Student: The target is the DUF4158 domain-containing protein from Nostocales, and the binder is a 65-residue miniprotein.
Target sequence: MFTRTELELLTLAQLKILCNRYGLRSTGRSAYKDNYITTLMAFPLLAIQQMENNKGLRIPSFANYENLSATLDEMNEPTTEQIALIRISMEGRRMQIPQRYQQEKLLHRYHAKNHLEQVITLLGMQ
Starting binder sequence: MSEREKIRREILKRLEEAKRDLDIALALERQSEESGEEDSDDEKDLKKLHRLVHKVIFSLLGEEQ

Co-folded model of the target and the binder:
Amino acid sequence: MFTRTELELLTLAQLKILCNRYGLRSTGRSAYKDNYITTLMAFPLLAIQQMENNKGLRIPSFANYENLSATLDEMNEPTTEQIALIRISMEGRRMQIPQRYQQEKLLHRYHAKNHLEQVITLLGMQ
Amino acid sequence: MSEREKIRREILKRLEEAKRDLDIALALERQSEESGEEDSDDEKDLKKLHRLVHKVIFSLLGEEQ
């Protein structure tokens, strides 16, 4: 989705809005379009590389099957780049990179975590 | 319907949604492992989480009577 060609058509103001929409910050000087373009082009691959390196959102290394709360704590929180990719995925958009199955891996892990966190909250309301 | 029954229904709904997402996540793990036939550590951990969710669902349904 975010190619250099399409991003170069946007104004600096539009690029700032787009980064802000996904919670991303530019690298380097904020007055230069190229820093925003680089960030918007790089984050999808970076998000997947973070997942493959066990950074940010993780699968627990050994699940505590009888303690849902402890299992959710082991899942940890997604990184800034992972959140950005999740938001794009929830909008129904596909990126040219990463591949669809990588994008969906992250999305479904995130959805499962959110549903289970809501279960913990609801169990506490009983 | 009582407030407790509404909360219980929502709990079961969220558990089923999580189970569905874990089913898809497991399918994607198997797809990304095409070059090998071994379960990855991620697939094994997802299976354990899926079984935990199923166990919780089954326990809640048993509590109805």
All the structures and binding results discussed here are computed by a model; none has been measured. The first mutant carries three edits: R8Y and L28V in helix 1, and K48F in helix 2. How does it compare with the starting design?

Tutor: It comes out behind in the prediction, so the starting design stays the current lead. In the lead, the binder's L28 packs against the target's Y101, E104 and K105, and K48 lies against Y65. V28 keeps Y101 and K105 but loses E104, while F48 leaves Y65 and only grazes T71. Y8 does find new partners in L57, I59 and Q126, where R8 had no steady one. The whole binder also shifts on the target, so the setback can't be pinned on one edit. A shorter side chain at 28 probably reaches less of the surface.

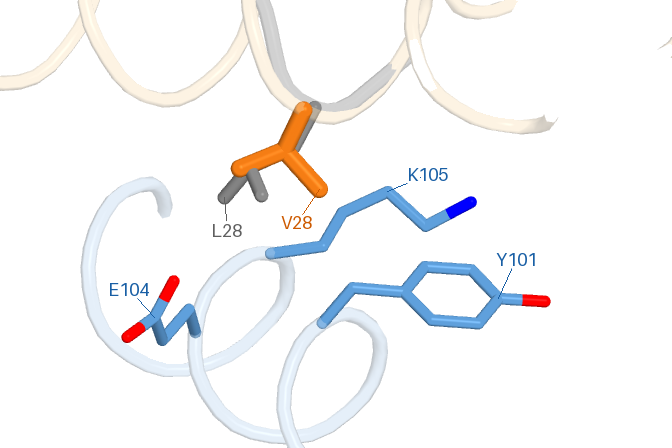
L28V with the old binder laid onto the new pose, near target residues Y101, E104 and K105; the old side chain is gray, the new one orange and the target's residues blue. Each close-up shows one of several predicted models, with close polar atoms joined by dashes; the description keeps to bonds found in a majority of the models.

Student: Next come L22M and S32D in helix 1, with K55R in helix 2. What happens to that mutant?

Tutor: Its predicted affinity falls, and the current lead is unchanged. The binder's L22 packs on the target's A112, and M22 makes only slight contact there. S32 packs on Y101 and hydrogen-bonds to K105; D32 keeps the packing, adds a hydrogen bond to Y101 and forms a salt bridge with K105. Position 55 has no steady partner before or after. So a new salt bridge, which opposite charges make easy to understand, doesn't guarantee a better prediction. The weaker contact at A112 may contribute, but the three edits aren't separated.

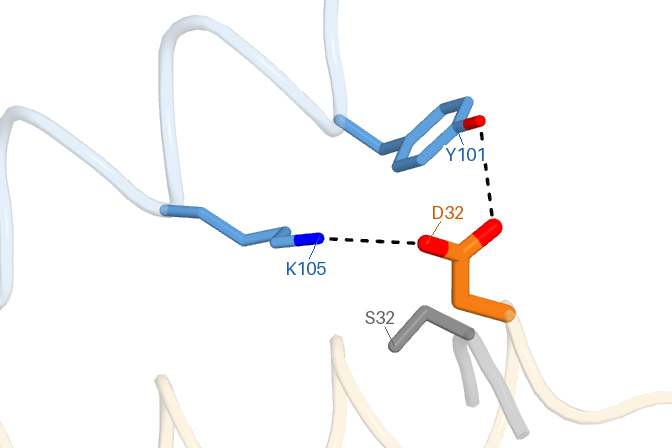
S32D in helix 1, with target residues Y101 and K105.

Student: What about R14T and E17L in helix 1, together with L52P in helix 2?

Tutor: The predicted effect is strongly negative, and the current lead stays. In that lead, R14 hydrogen-bonds to the target's H115 and Q118 and packs on Q118, E17 packs on H115, and L52 packs on Y65 and L68. For the mutant, the model can't settle on a reliable placement, so there are no new contacts to interpret. Proline tends to disrupt a helix, which makes L52P a likely contributor, though the trial doesn't isolate it from the other two edits.

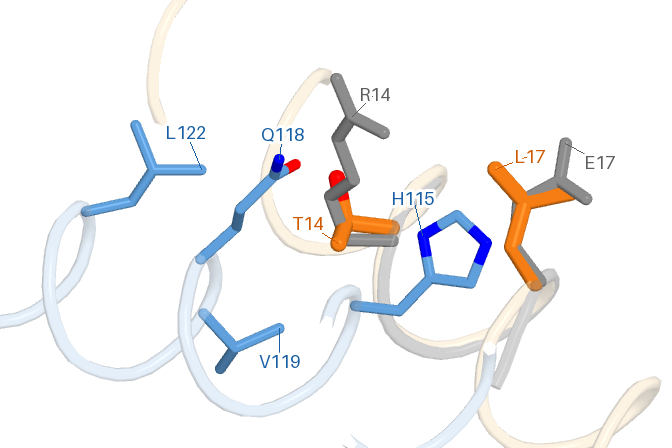
R14T and E17L, with the mutant laid onto the earlier design's pose, near target residues H115, Q118, V119 and L122.

Student: Position 14 again, this time alone: R14H.

Tutor: This one comes out ahead in the prediction, and H14 is carried forward in a new current lead. R14 had hydrogen bonds to the target's H115 and Q118. H14 keeps the one to H115, gives up the one to Q118, and packs on both residues. Elsewhere, the binder's I11 now packs on V119 and L49 on P60. Because this is a single edit, the gain belongs to it. A smaller side chain with less positive charge may simply suit the spot beside H115 better.

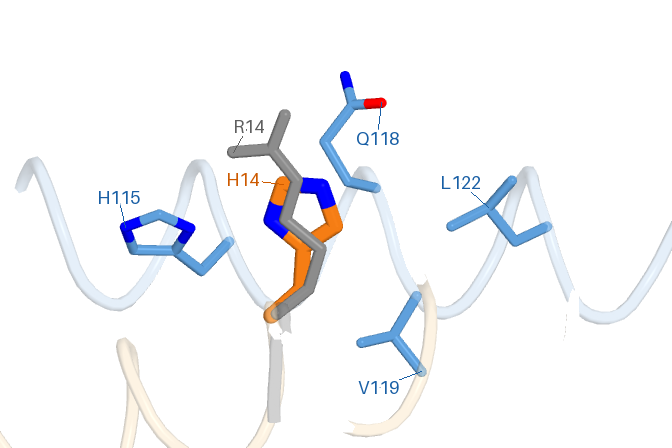
R14H in helix 1, with target residues H115, Q118, V119 and L122.

Student: With H14 in place, the next mutant adds E17R in helix 1 and R51F in helix 2.

Tutor: The prediction hardly moves, so neither edit is kept. E17 packs on the target's H115, and so does R17, despite the reversed charge. R51 has only a faint contact with Y65, and F51 has no steady one. Apparently the charge at 17 matters little here, although two edits made together could also mask opposing effects.

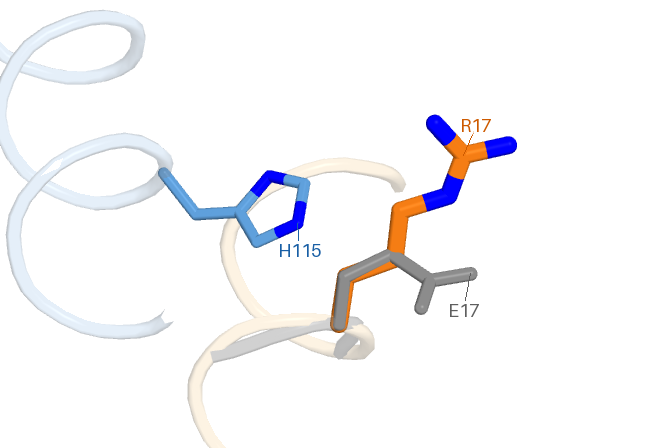
E17R in helix 1, with target residue H115.

Student: Then L28Y, on its own, in helix 1?

Tutor: Predicted affinity stays about level, and the current lead keeps L28. Both leucine and tyrosine pack on the target's Y101, E104 and K105. The one recorded loss is at a distance, where the binder's K48 no longer packs on F62. This stretch of the target seems to accept a larger aromatic side chain as readily as leucine.

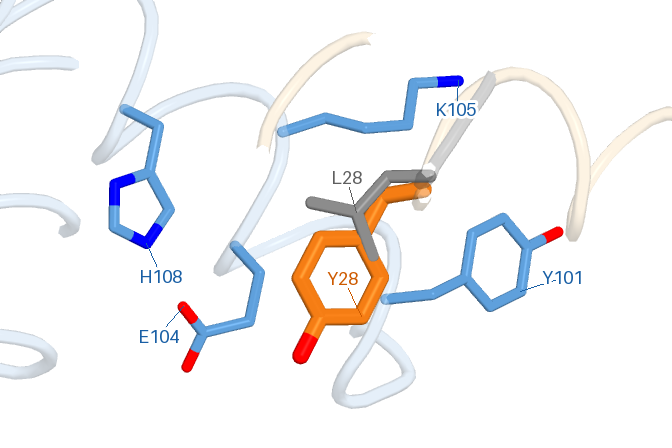
L28Y in helix 1, with target residues Y101, E104, K105 and H108.

Student: The next mutant has D21L in helix 1, plus K48V and L52T in helix 2.

Tutor: It falls far behind in the prediction, and the current lead stands. D21 hydrogen-bonds to the target's H108 and packs on H108, H111 and A112. L21 keeps only H111 and A112. K48 loses its packing on F62 when it becomes valine. L52 packs on Y65, E66, L68 and T71, whereas T52 just brushes L68 and T71. Contact thins out at all three positions, so the blame can't be divided. At 21, leucine's side chain can't hydrogen-bond, which fits the lost link to H108.

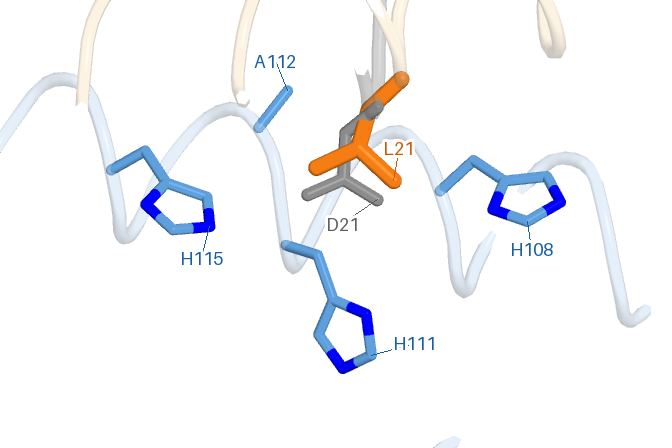
D21L in helix 1, with target residues H108, H111, A112 and H115.

Student: Now Q31R at the end of helix 1, S35Y in the loop and D45R in helix 2.

Tutor: The predicted effect is positive, and all three edits join the current lead. The contacts don't explain why. Q31 lightly touches the target's Y101, and R31 has no steady contact. Position 35 has none with either residue. D45 and R45 both pack on I59. The gain therefore belongs to the set, with no edit singled out.

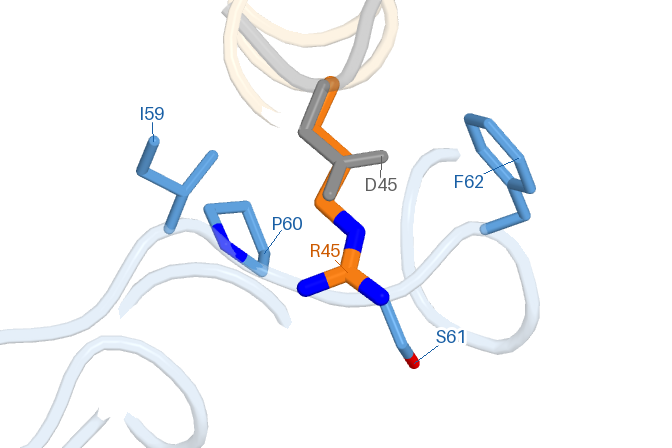
D45R in helix 2, with target residues I59, P60, S61 and F62.

Student: On that lead, a single edit in helix 2: L46F.

Tutor: L46F comes out behind in the prediction, so L46 remains. Leucine packs on the target's I59, while phenylalanine packs on R109 instead. The binder's D42 and R45 lose their own packing on I59 as well. The bulkier ring probably doesn't fit beside I59 as leucine does, and here the loss can be assigned to the one edit.

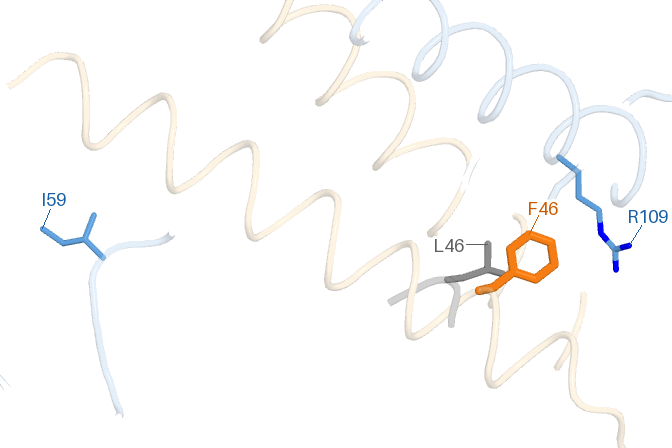
L46F in helix 2, with target residues I59 and R109.

Student: What do E37M in the loop and S59A in helix 2 do?

Tutor: Together they raise the predicted affinity, and both enter the current lead. E37 has no steady contact, but M37 packs on the target's P98 and Q102, and its backbone hydrogen-bonds to K105. S59 has no steady contact either, and A59 lightly touches Y65. Nearby, the binder's E29 now packs on K105, and R31 and S32 pack on Y101. There are costs too: E29 loses its salt bridge with R109, D42 its packing on I59, and L49 its packing on M75. An uncharged, greasy side chain plausibly suits P98 better than glutamate, though S59A came along with it.

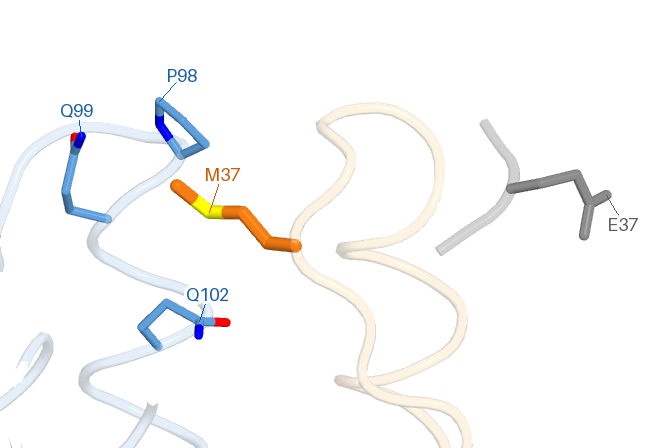
E37M in the loop, with the old binder laid onto the new pose, near target residues P98, Q99 and Q102.

Student: Next is I24K, alone in helix 1.

Tutor: There is no real change in the prediction, and I24 stays in the current lead. Isoleucine and lysine both pack on the target's H108. The binder's I7 loses its contact with Q126. Position 24 seems to tolerate either a greasy or a charged side chain, perhaps because both are long enough to lie against H108.

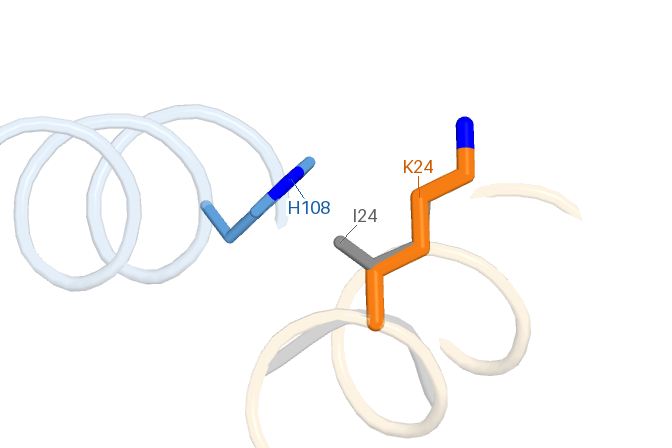
I24K in helix 1, with target residue H108.

Student: And L49I, alone in helix 2?

Tutor: Predicted affinity is essentially unchanged, so L49 is retained. Both side chains pack on the target's P60. The binder's D42 regains I59, while L28 loses Y101. Leucine and isoleucine are similar in size and equally nonpolar, which may be why the swap matters so little.

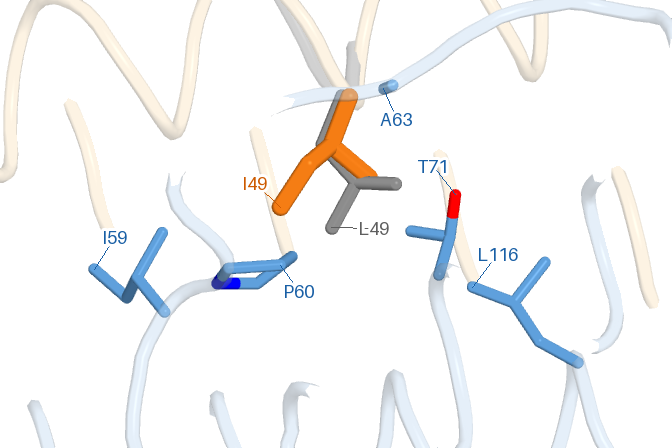
L49I in helix 2, with target residues I59, P60, A63, T71 and L116.

Student: Position 28 returns, now as L28Q.

Tutor: It lands level with the current lead, which keeps leucine. Q28 still packs on the target's Y101, E104 and K105. In helix 2, the binder's L49 gains M75 and L52 gains T71, but S32 and the backbone of M37 both lose their hydrogen bonds to K105. Like tyrosine before it, glutamine keeps the local packing, so a nonpolar side chain doesn't seem essential here.

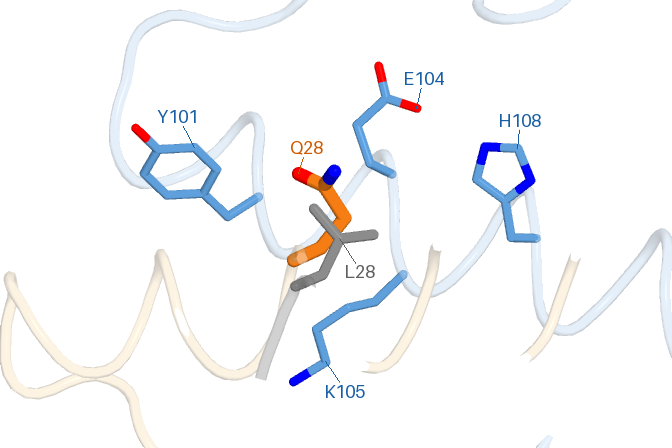
L28Q in helix 1, with target residues Y101, E104, K105 and H108.

Student: The next mutant combines E10K in helix 1, Y35S in the loop, which restores the original serine, and R45I in helix 2.

Tutor: Predicted affinity falls sharply, and none of the three is kept. In the current lead, Y35 does have partners: it packs on the target's I97, P98 and Y101. S35 loses them all. E10 packs on L122, and K10 scarcely reaches it. R45 packs on I59, P60 and S61; I45 keeps the first two and swaps S61 for F62. R31 and S32 also lose Y101, and M37 loses P98, while E29 gains a salt bridge with R109. The small serine can't replace tyrosine's broad aromatic surface, a likely part of the drop, but the edits aren't separated.

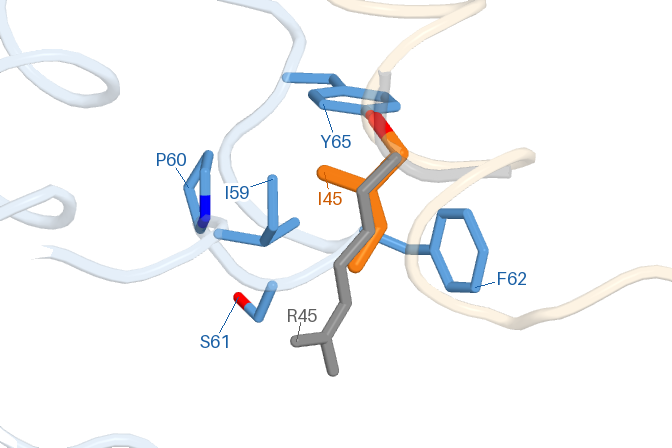
R45I in helix 2, with target residues I59, P60, S61, F62 and Y65.

Student: How about H14N and E17H, both in helix 1?

Tutor: The pair makes next to no difference to the prediction, and the current lead stays put. N14 keeps everything H14 has: the hydrogen bond to the target's H115 and packing on H115 and Q118. E17 and H17 both pack on H115. The binder's L28 loses Y101. Asparagine is also compact and polar, which may be what position 14 needs, rather than an aromatic ring.

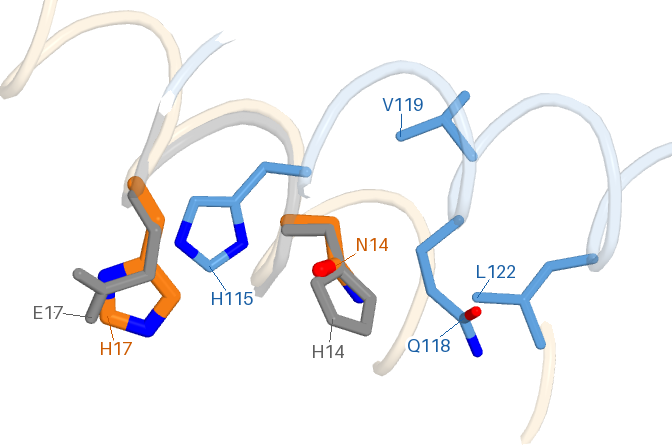
H14N and E17H in helix 1, with target residues H115, Q118, V119 and L122.

Student: Then I7V in helix 1, M37E in the loop, which brings back the original glutamate, and D42K in helix 2.

Tutor: This mutant comes out far behind in the prediction, and the current lead holds. I7 packs on the target's L122, M125 and Q126, and V7 loses M125. M37 gives up its packing on P98 and its backbone hydrogen bond to K105; E37 instead hydrogen-bonds to Y101 and Q102 and packs on Y101. D42 has a salt bridge with R109, but K42 merely touches it. E29 regains its salt bridge with R109, yet R31 and S32 lose Y101. Placing a positive lysine near a positive arginine is unfavorable, a probable but unisolated part of the loss.

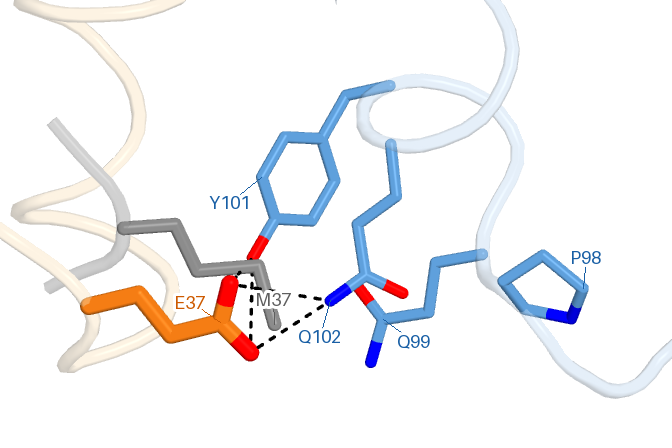
M37E in the loop, with target residues P98, Q99, Y101 and Q102.

Student: Now I11A and E17S in helix 1, with L52A in helix 2.

Tutor: The trio comes out ahead in the prediction and is carried forward. I11 packs on the target's V119, L122 and L123, and A11 keeps the two leucines. S17 still packs on H115, as E17 did. L52 packs on A63, N64 and Y65, and A52 loses only N64. Meanwhile the binder's V56 gains L68 and L60 gains L123, though I7 loses Q126. Smaller side chains may let the helices settle closer, but that is a guess about the set, not about any one edit.

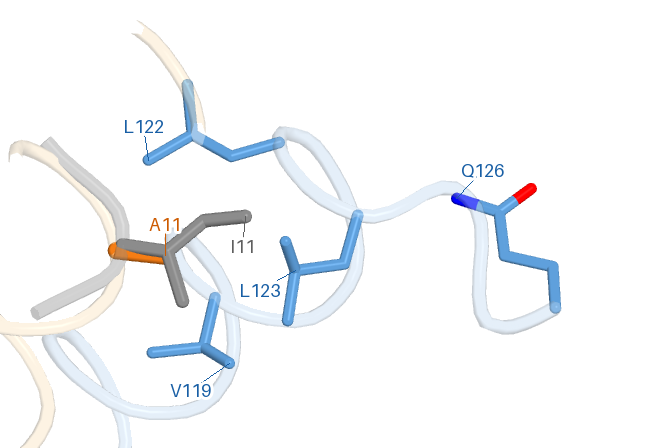
I11A in helix 1, with target residues V119, L122, L123 and Q126.

Student: So which design finishes as the overall best?

Tutor: That last mutant does, and its predicted gain over the starting design is large. It carries I11A, R14H, E17S, Q31R, S35Y, E37M, D45R, L52A and S59A.
Final binder sequence: MSEREKIRREALKHLESAKRDLDIALALERRSEEYGMEDSDDEKRLKKLHRAVHKVIFALLGEEQ

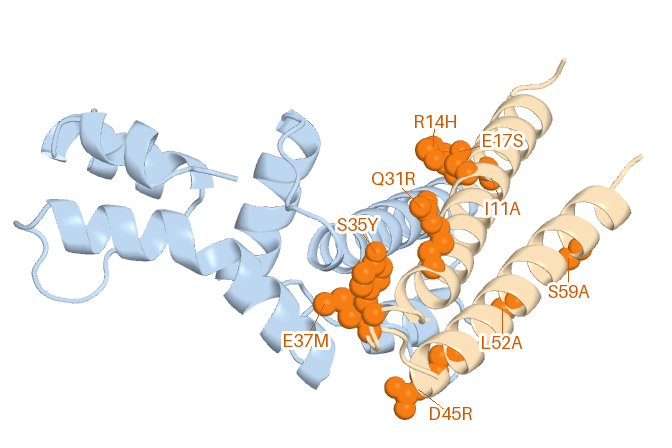
The whole final complex, with the target in pale blue, the binder in pale orange, and the side chains that differ from the start shown as orange spheres.

Student: What does this target want from a binder, then?

Tutor: The predictions favor a helix 1 that presents small or nonpolar side chains to the target's L116, V119, L122 and L123, through binder positions 7, 11, 15 and 18. Alanine is acceptable at 11, at least alongside its companion edits. Position 14 wants a compact polar residue beside H115: histidine beats arginine on its own, and asparagine holds level when paired with E17H. Aspartate at 21, with its hydrogen bond to H108, looks worth keeping, since its one replacement, leucine, sat in a mutant that fell far behind.

Some positions are forgiving. At 28, tyrosine and glutamine match leucine, while valine appears only in a losing trio. At 24, lysine matches isoleucine. At 17, several different side chains pack on H115 without a clear penalty, though leucine appears only in the mutant that lost its placement.

In the loop, the predictions favor tyrosine at 35 and methionine at 37, near I97, P98, Y101 and Q102. Both reversions came in mutants that fell far behind, but always with other edits. In helix 2, leucine at 46 suits I59 and phenylalanine doesn't, a result from a single edit. Leucine or isoleucine serves at 49 against P60. Alanine works at 52 within its winning set, while threonine and proline there appear only in mutants that did much worse. Arginine at 45 also came in with a winning set, and aspartate at 42 can pair with R109.

What to avoid, then, is extra bulk at 46 and, more tentatively, proline within helix 2, a positive charge at 42, and the loss of the loop's packing surface. A new salt bridge isn't proof of progress either: S32D formed one in a mutant that still came out behind.